Sequence variants of a nanobody modelled against archaeal Alba

The target was the archaeal DNA/RNA-binding protein Alba, with the sequence: MSEASEAVVLIGRKPTMNYVLATTMPLSEGKTVVLKARGRAISKAVDVAQVVTRRFVQDAEIQSVSIGTEEGRVGQDGRPRSVSTIEIRIAPKKSSAKKK

The starting nanobody, numbered sequentially rather than by an antibody scheme, was: QVQLVESGGGLVQAGGSLRLSCAASGSTSSIFLMGWYRQAPGKQRELVAAIFRNFPGMYADSVKGRFTISRGNAKNTVYLQMNSLSVEDTAVYYCAAGLRGSSLASVDDESGLYWGQGTQVTVSS

Predicted structure:
Amino acid sequence: MSEASEAVVLIGRKPTMNYVLATTMPLSEGKTVVLKARGRAISKAVDVAQVVTRRFVQDAEIQSVSIGTEEGRVGQDGRPRSVSTIEIRIAPKKSSAKKK
Amino acid sequence: QVQLVESGGGLVQAGGSLRLSCAASGSTSSIFLMGWYRQAPGKQRELVAAIFRNFPGMYADSVKGRFTISRGNAKNTVYLQMNSLSVEDTAVYYCAAGLRGSSLASVDDESGLYWGQGTQVTVSS
Repeated sequence: MSEASEAVVLIGRKPTMNYVLATTMPLSEGKTVVLKARGRAISKAVDVAQVVTRRFVQDAEIQSVSIGTEEGRVGQDGRPRSVSTIEIRIAPKKSSAKKK
Repeated sequence: QVQLVESGGGLVQAGGSLRLSCAASGSTSSIFLMGWYRQAPGKQRELVAAIFRNFPGMYADSVKGRFTISRGNAKNTVYLQMNSLSVEDTAVYYCAAGLRGSSLASVDDESGLYWGQGTQVTVSS
């Protein structure tokens, strides 16, 4: 993987627009952005991807969406807890060169 | 170096309007992002609005539809028009600028941004 051409945005507790800004900047510079989220943050990751591609970088595209499970650590009650995960890959389209 | 100077803060009654201005000086040709953040007493500083290249203004959900960020004729100036103000908007408002090449982590954690001195906005009921 070429990590120099990719940026990772970890979706956490900040408002959606913080992550939209963090995603839009590298996309506008031609980088691929990978949004990563766990559990309840998954919905926000989808919101970020949609807002970025529909309202801000309209010639970017969602290349892939991968879902999975992260094996949880044992919680305070002694039970292991698994958490759903998502990775959303967004990249500029090649046709963005027509925006001269 | 970039210097940012805010103006336009003050006391206003709920339902009222206020317009903040921020002028940038110094090495401004590398400014890539300009925006407004605010910090209410006892709270963390939060993004209010940002303007970035030719993209539409980006807004926190709490201000969308009420606040508008815009550029002045010279691209060294940004404005924040604040309408329908409520007591929850009371805060120190800071102008911020990010330079071209700023890392994603610097923007996300705000450590790579230049900051103005802040201007107090107080909304009375």

All structures and changes in binding described here were computed, and none was measured.

The first candidate, R53Y+D108W, was disfavored by the calculation relative to the starting nanobody. Originally, D108 in CDR3 formed a salt bridge and a backbone hydrogen bond with target K14, while R53 in CDR2 only grazed target S28. The variant could not be placed reliably on Alba, so its contacts offered no explanation. The starting sequence remained the working design.

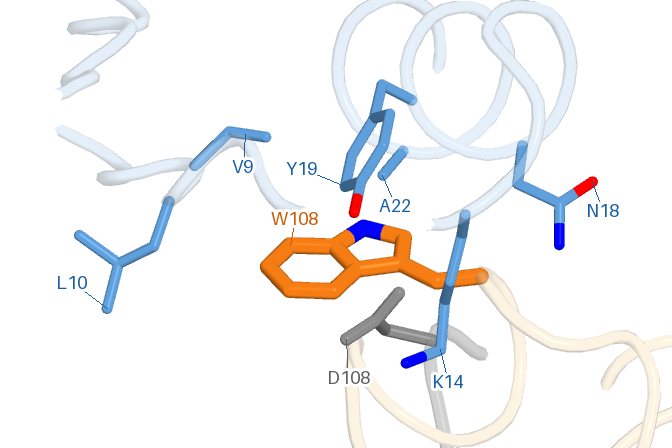
D108W beside target K14, N18, Y19 and A22, with the old side chain in gray, the new one in orange and target residues in blue. Here and below, any dashes link polar atoms that lie close in one sampled model; only those that persist from model to model count as bonds in the text.

The calculation also disfavored F55S+M58F in CDR2. Binder F55 had rested against target T24, S28, F56 and V57, and binder M58 against target M17, L21, T24 and F56. A rigid ring may have fitted this largely nonpolar patch less well than flexible methionine, but no dependable pose emerged to support that reading.

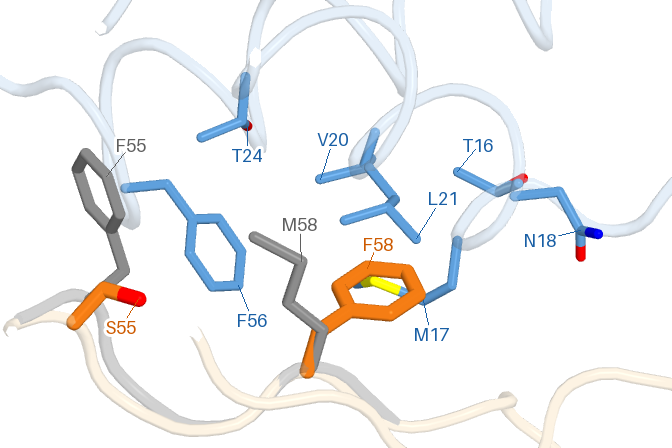
F55S+M58F superimposed on the working design's pose, near target M17, L21, T24 and F56.

P56L+D108S made no appreciable difference to predicted binding and was not kept. In CDR2, L56 lay against target F56 as the proline had. In CDR3, S108 gave up the salt bridge and backbone hydrogen bond to target K14, but made a backbone hydrogen bond to target N18 and touched Y19. The charge pair therefore appeared replaceable.

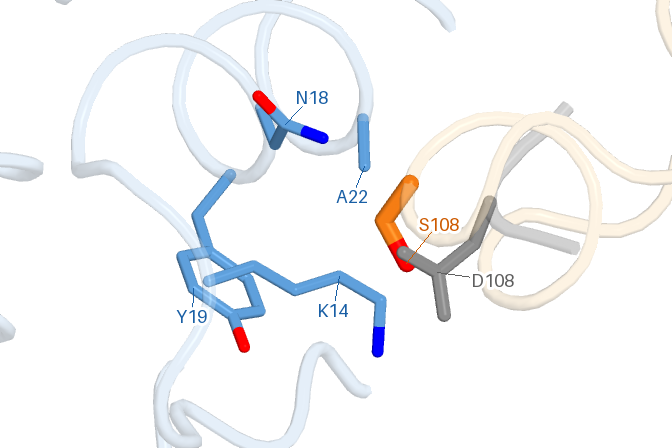
D108S with target K14, N18, Y19 and A22.

G101A+V107P, both in CDR3, was disfavored. Binder V107 had covered target L21 and M25, whereas G101 had only brushed target E29. Proline restricts the backbone and alanine is less flexible than glycine, so either might have distorted the loop, although the modelled complex was too uncertain to tell.

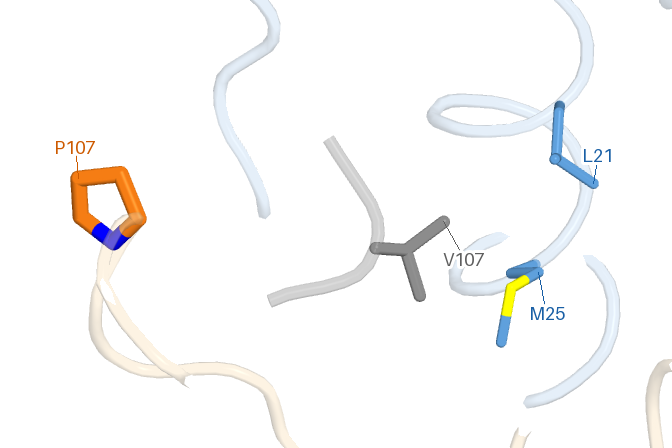
V107P superimposed on the working design's pose, beside target L21 and M25.

The single CDR3 mutation L104T was strongly favored and became the working design. The leucine had contacted target A22, yet the smaller, more polar threonine merely skimmed target A7. Elsewhere, binder L47 and F52 gained contact with target L21 and binder M58 reached target V20, while F52 left target S28. The threonine's own contacts did not explain so large a gain; removing the leucine may have let the rest of the interface settle more closely.

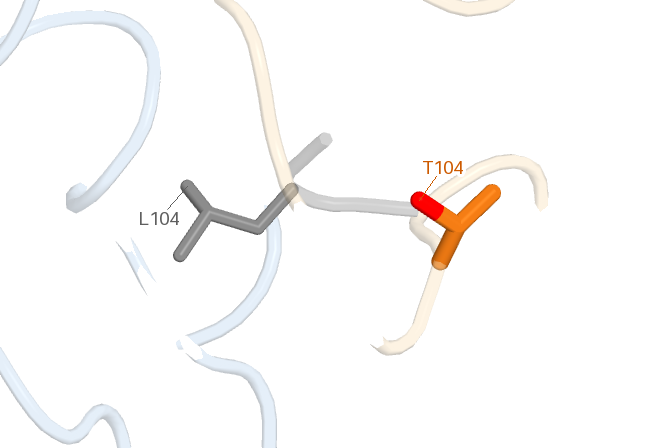
L104T with the earlier binder laid onto the candidate's pose and no target residue near enough to be drawn.

Next, the calculation favored F52I+D108L, and both mutations were carried forward. In CDR2, I52 retained the phenylalanine's contacts with target L21, T24 and M25. Binder L108 exchanged the salt bridge to target K14 for a backbone hydrogen bond and packed against target K14, N18, Y19 and A22, whose nonpolar portions plausibly suited leucine. Binder T104 gained a hydrogen bond to the backbone of target V8 and contacts with V9 and A22, while binder D109 lost its interactions with target K14 and N18. Neither mutation could be credited separately.

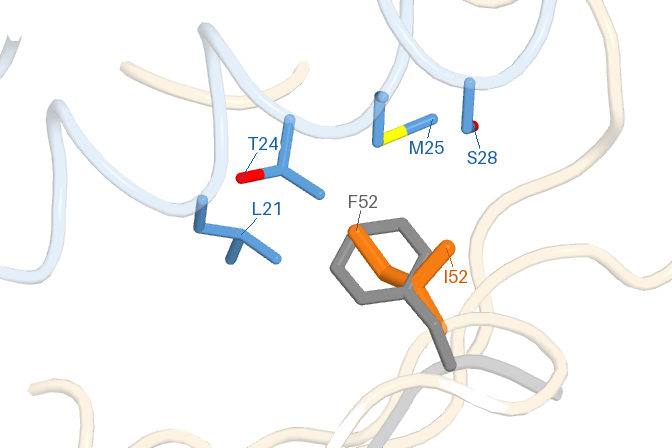
F52I with target L21, T24, M25 and S28.

G57M+M58Q in CDR2 was strongly disfavored. Binder G57 had lain at the edge of target F56, and binder M58 among target M17, V20, L21, T24 and F56. No trustworthy pose was obtained. Burying a polar amide in that patch, or crowding the loop at the glycine, could have been responsible.

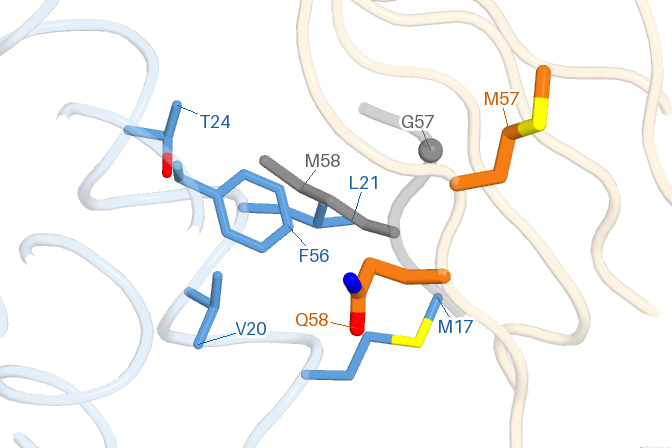
G57M+M58Q with target M17, V20, L21, T24 and F56.

For T104F+V107Y in CDR3, the calculation came out heavily against the change. Binder F104 touched target A7 and P26 but lacked the threonine's hydrogen bond to target V8. Binder Y107 kept target M25 and lost L21, and binder L108 no longer packed against target K14. One or both aromatic rings may have been too bulky for the loop to sit closely.

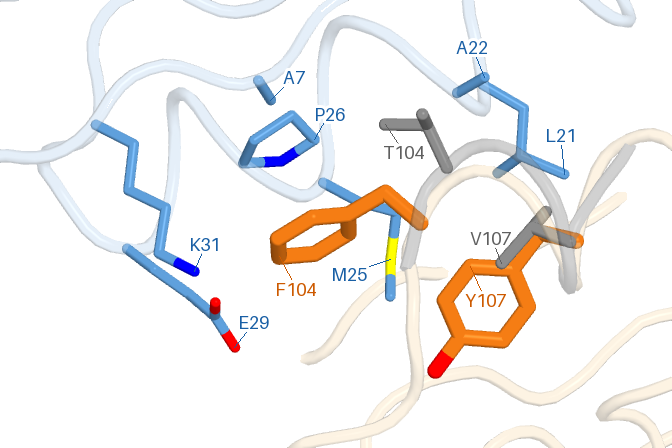
T104F+V107Y with target A7, L21, M25 and P26.

M58L+L108Q was disfavored. Binder L58 retained most of the methionine's partners but missed target T24. Binder Q108 preserved the backbone hydrogen bond to target K14 and the contact with A22, but lost the packing against K14, N18 and Y19. The hydrogen bond from binder T104 to target V8 also disappeared. Looser packing at either mutated site could have contributed.

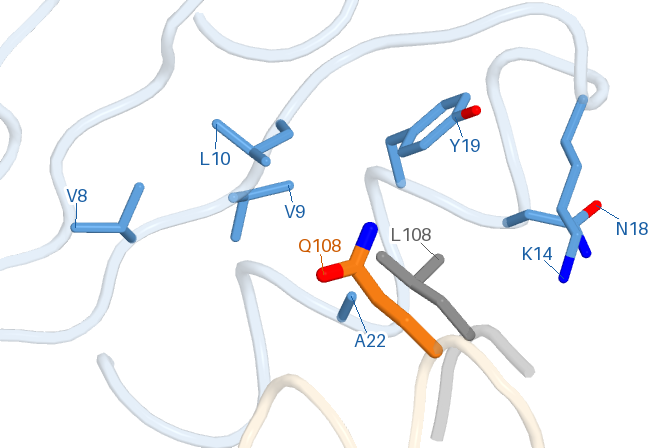
L108Q with target K14, N18, Y19 and A22.

L33F+F55A was neither favored nor disfavored, and the working design stood. In CDR1, F33 contacted target L21 but not M25, where leucine had reached both. Binder A55 surrendered the phenylalanine's broad contact and scarcely reached target F56. The ring at binder position 55 thus seemed dispensable, unless the other mutation had compensated.

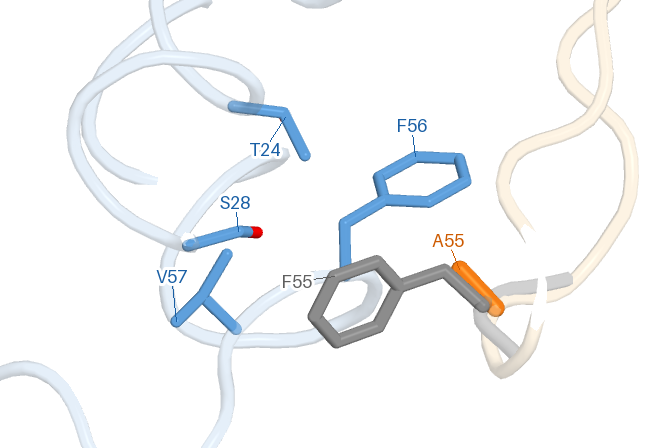
F55A with target T24, S28, F56 and V57.

On its own, L108N was disfavored by the calculation. The asparagine kept the backbone hydrogen bond to target K14 and still touched Y19 and A22, but no longer packed against K14 or N18. Binder T104 also lost target A22. Because asparagine resembles leucine in shape but is polar, the result suggested that nonpolar packing mattered at this position.

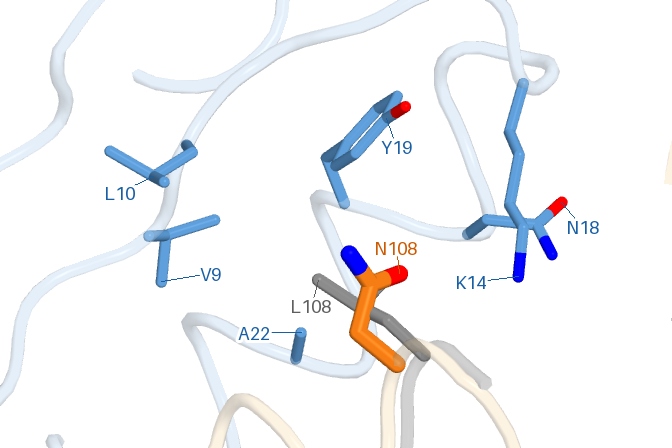
L108N with target K14, N18, Y19 and A22.

The calculation likewise disfavored M58L+T104I. Binder L58 again fell short of target T24. Binder I104 touched target A7, V9 and P26, but although branched like threonine, it had no hydroxyl to offer the backbone of target V8. Binder A50 and V107 both lost target L21. The cost could not be divided between the mutations.

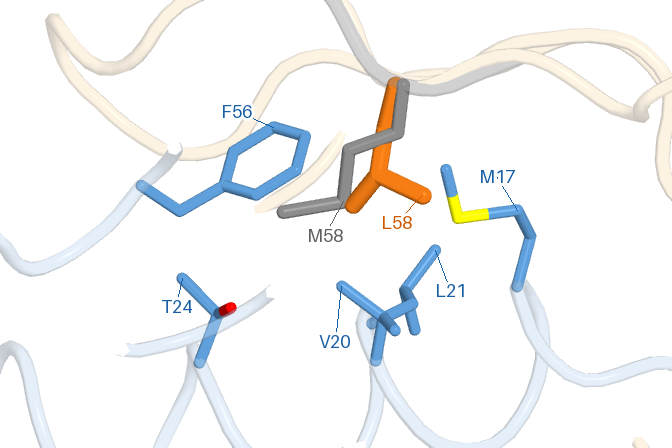
M58L with target M17, V20, L21, T24 and F56.

The CDR1 pair F32L+L33M was favored and entered the working design. Both positions kept their partners, L32 lying against target M25 and E29, and M33 against target L21 and M25. Elsewhere, binder R53 gained packing against target S28 and binder V107 against target A22, while binder T104 gained it against target V8 and lost A22 and P26. A smaller side chain beside a more flexible one may have eased the fit around target M25, but their separate effects were not resolved.

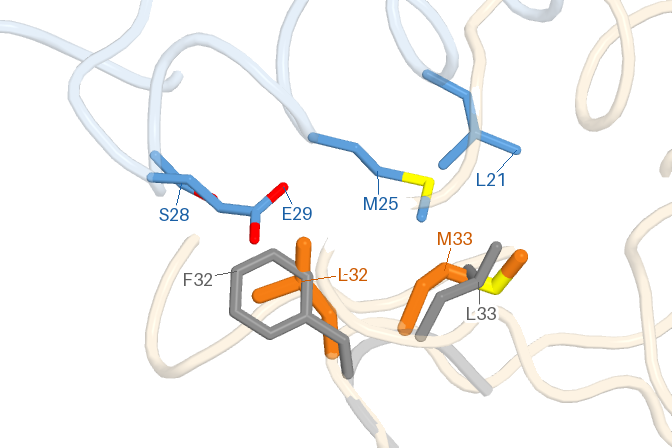
F32L+L33M with target L21, M25, S28 and E29.

With R53K+F55V, predicted binding was essentially unchanged, and the pair was not adopted. Binder R53 had hydrogen-bonded to the backbone and side chain of target S28, whereas K53 made no persistent contact. Binder V55 held target T24 and F56 but not S28 or V57. These lost interactions apparently contributed little.

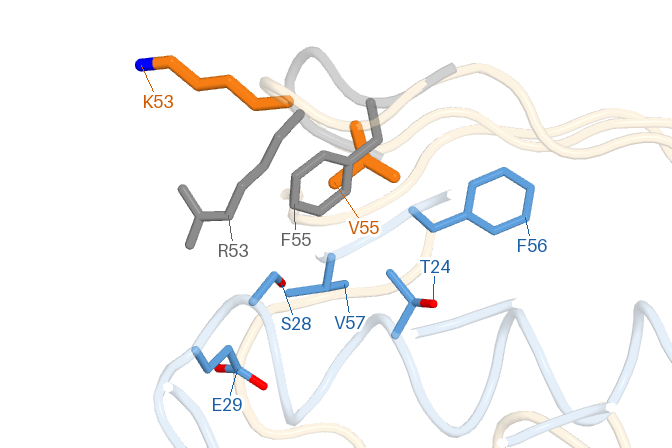
R53K+F55V with target T24, S28, F56 and V57.

The calculation was indifferent to R53L+R100K, which was also set aside. Leucine at binder position 53 could not reproduce the hydrogen bonds to target S28 and found no stable partner, again suggesting that those bonds were optional. In CDR3, K100 remained as marginal to target E29 as the arginine had been.

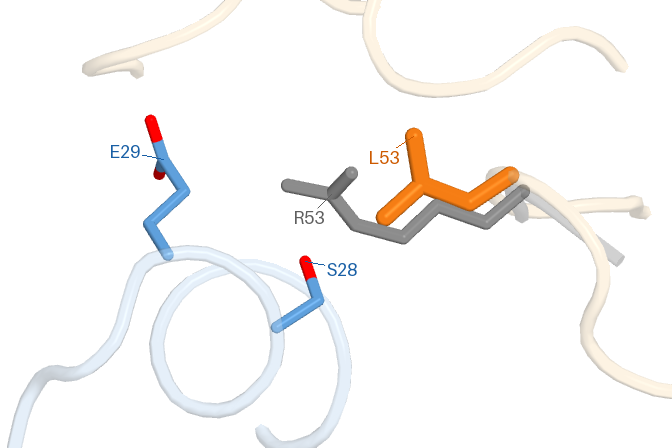
R53L with target S28 and E29.

F55A alone was about neutral and was not retained. The alanine kept only a glancing contact with target F56 and lost T24, S28 and V57, while binder R53 lost its packing against target S28 and its hydrogen bond to that residue's backbone. With no second mutation to compensate, the result indicated that the ring added little to predicted binding despite its extensive contacts.

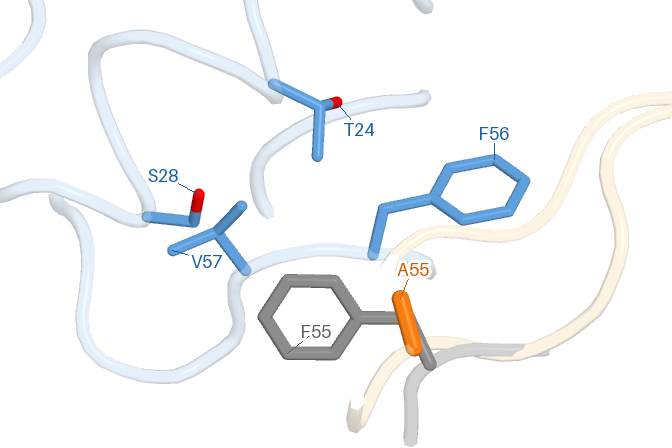
The single mutation F55A beside target T24, S28, F56 and V57.

The best design overall carried F32L+L33M+F52I+L104T+D108L, had a confidently predicted interface and was strongly favored over the starting nanobody. Its sequence was: QVQLVESGGGLVQAGGSLRLSCAASGSTSSILMMGWYRQAPGKQRELVAAIIRNFPGMYADSVKGRFTISRGNAKNTVYLQMNSLSVEDTAVYYCAAGLRGSSTASVLDESGLYWGQGTQVTVSS

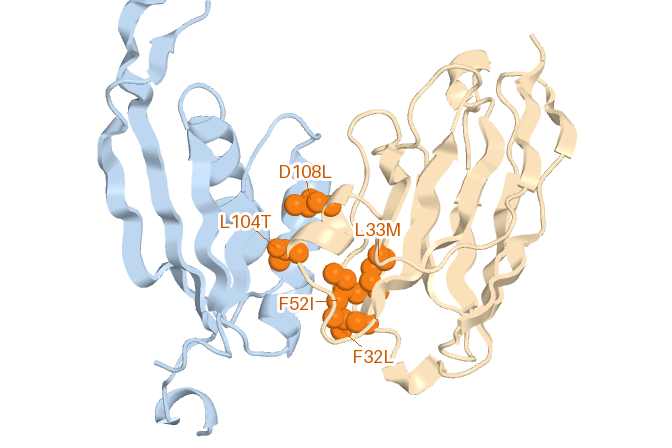
The whole final complex, with Alba in pale blue, the nanobody in pale orange and the side chains that differ from the start as orange spheres.

Taken together, the predictions favored a binder that covered Alba's helical face around L21 and M25 with mostly medium-sized nonpolar side chains. Binder L32, M33, I52 and V107 supplied these, supported by L47 and A50, although their individual contributions were not isolated. The clearest preferences lay in CDR3. At binder position 104, threonine was much preferred to leucine and, in the final design, hydrogen-bonded to the backbone of target V8. At binder position 108, leucine was preferred to polar asparagine against target K14, N18, Y19 and A22. Flexible methionine appeared suited to binder position 58, among target M17, V20, L21, T24 and F56, since every candidate replacing it was disfavored, though each also carried another mutation.

Binder positions 53 and 55 tolerated the loss of hydrogen bonds or of an aromatic ring. The predictions argued against asparagine at binder position 108 and leucine at 104 and, on the weaker evidence of paired mutations, against glutamine or tryptophan at 108, phenylalanine or isoleucine at 104, proline or tyrosine at 107, and phenylalanine, glutamine or leucine at 58.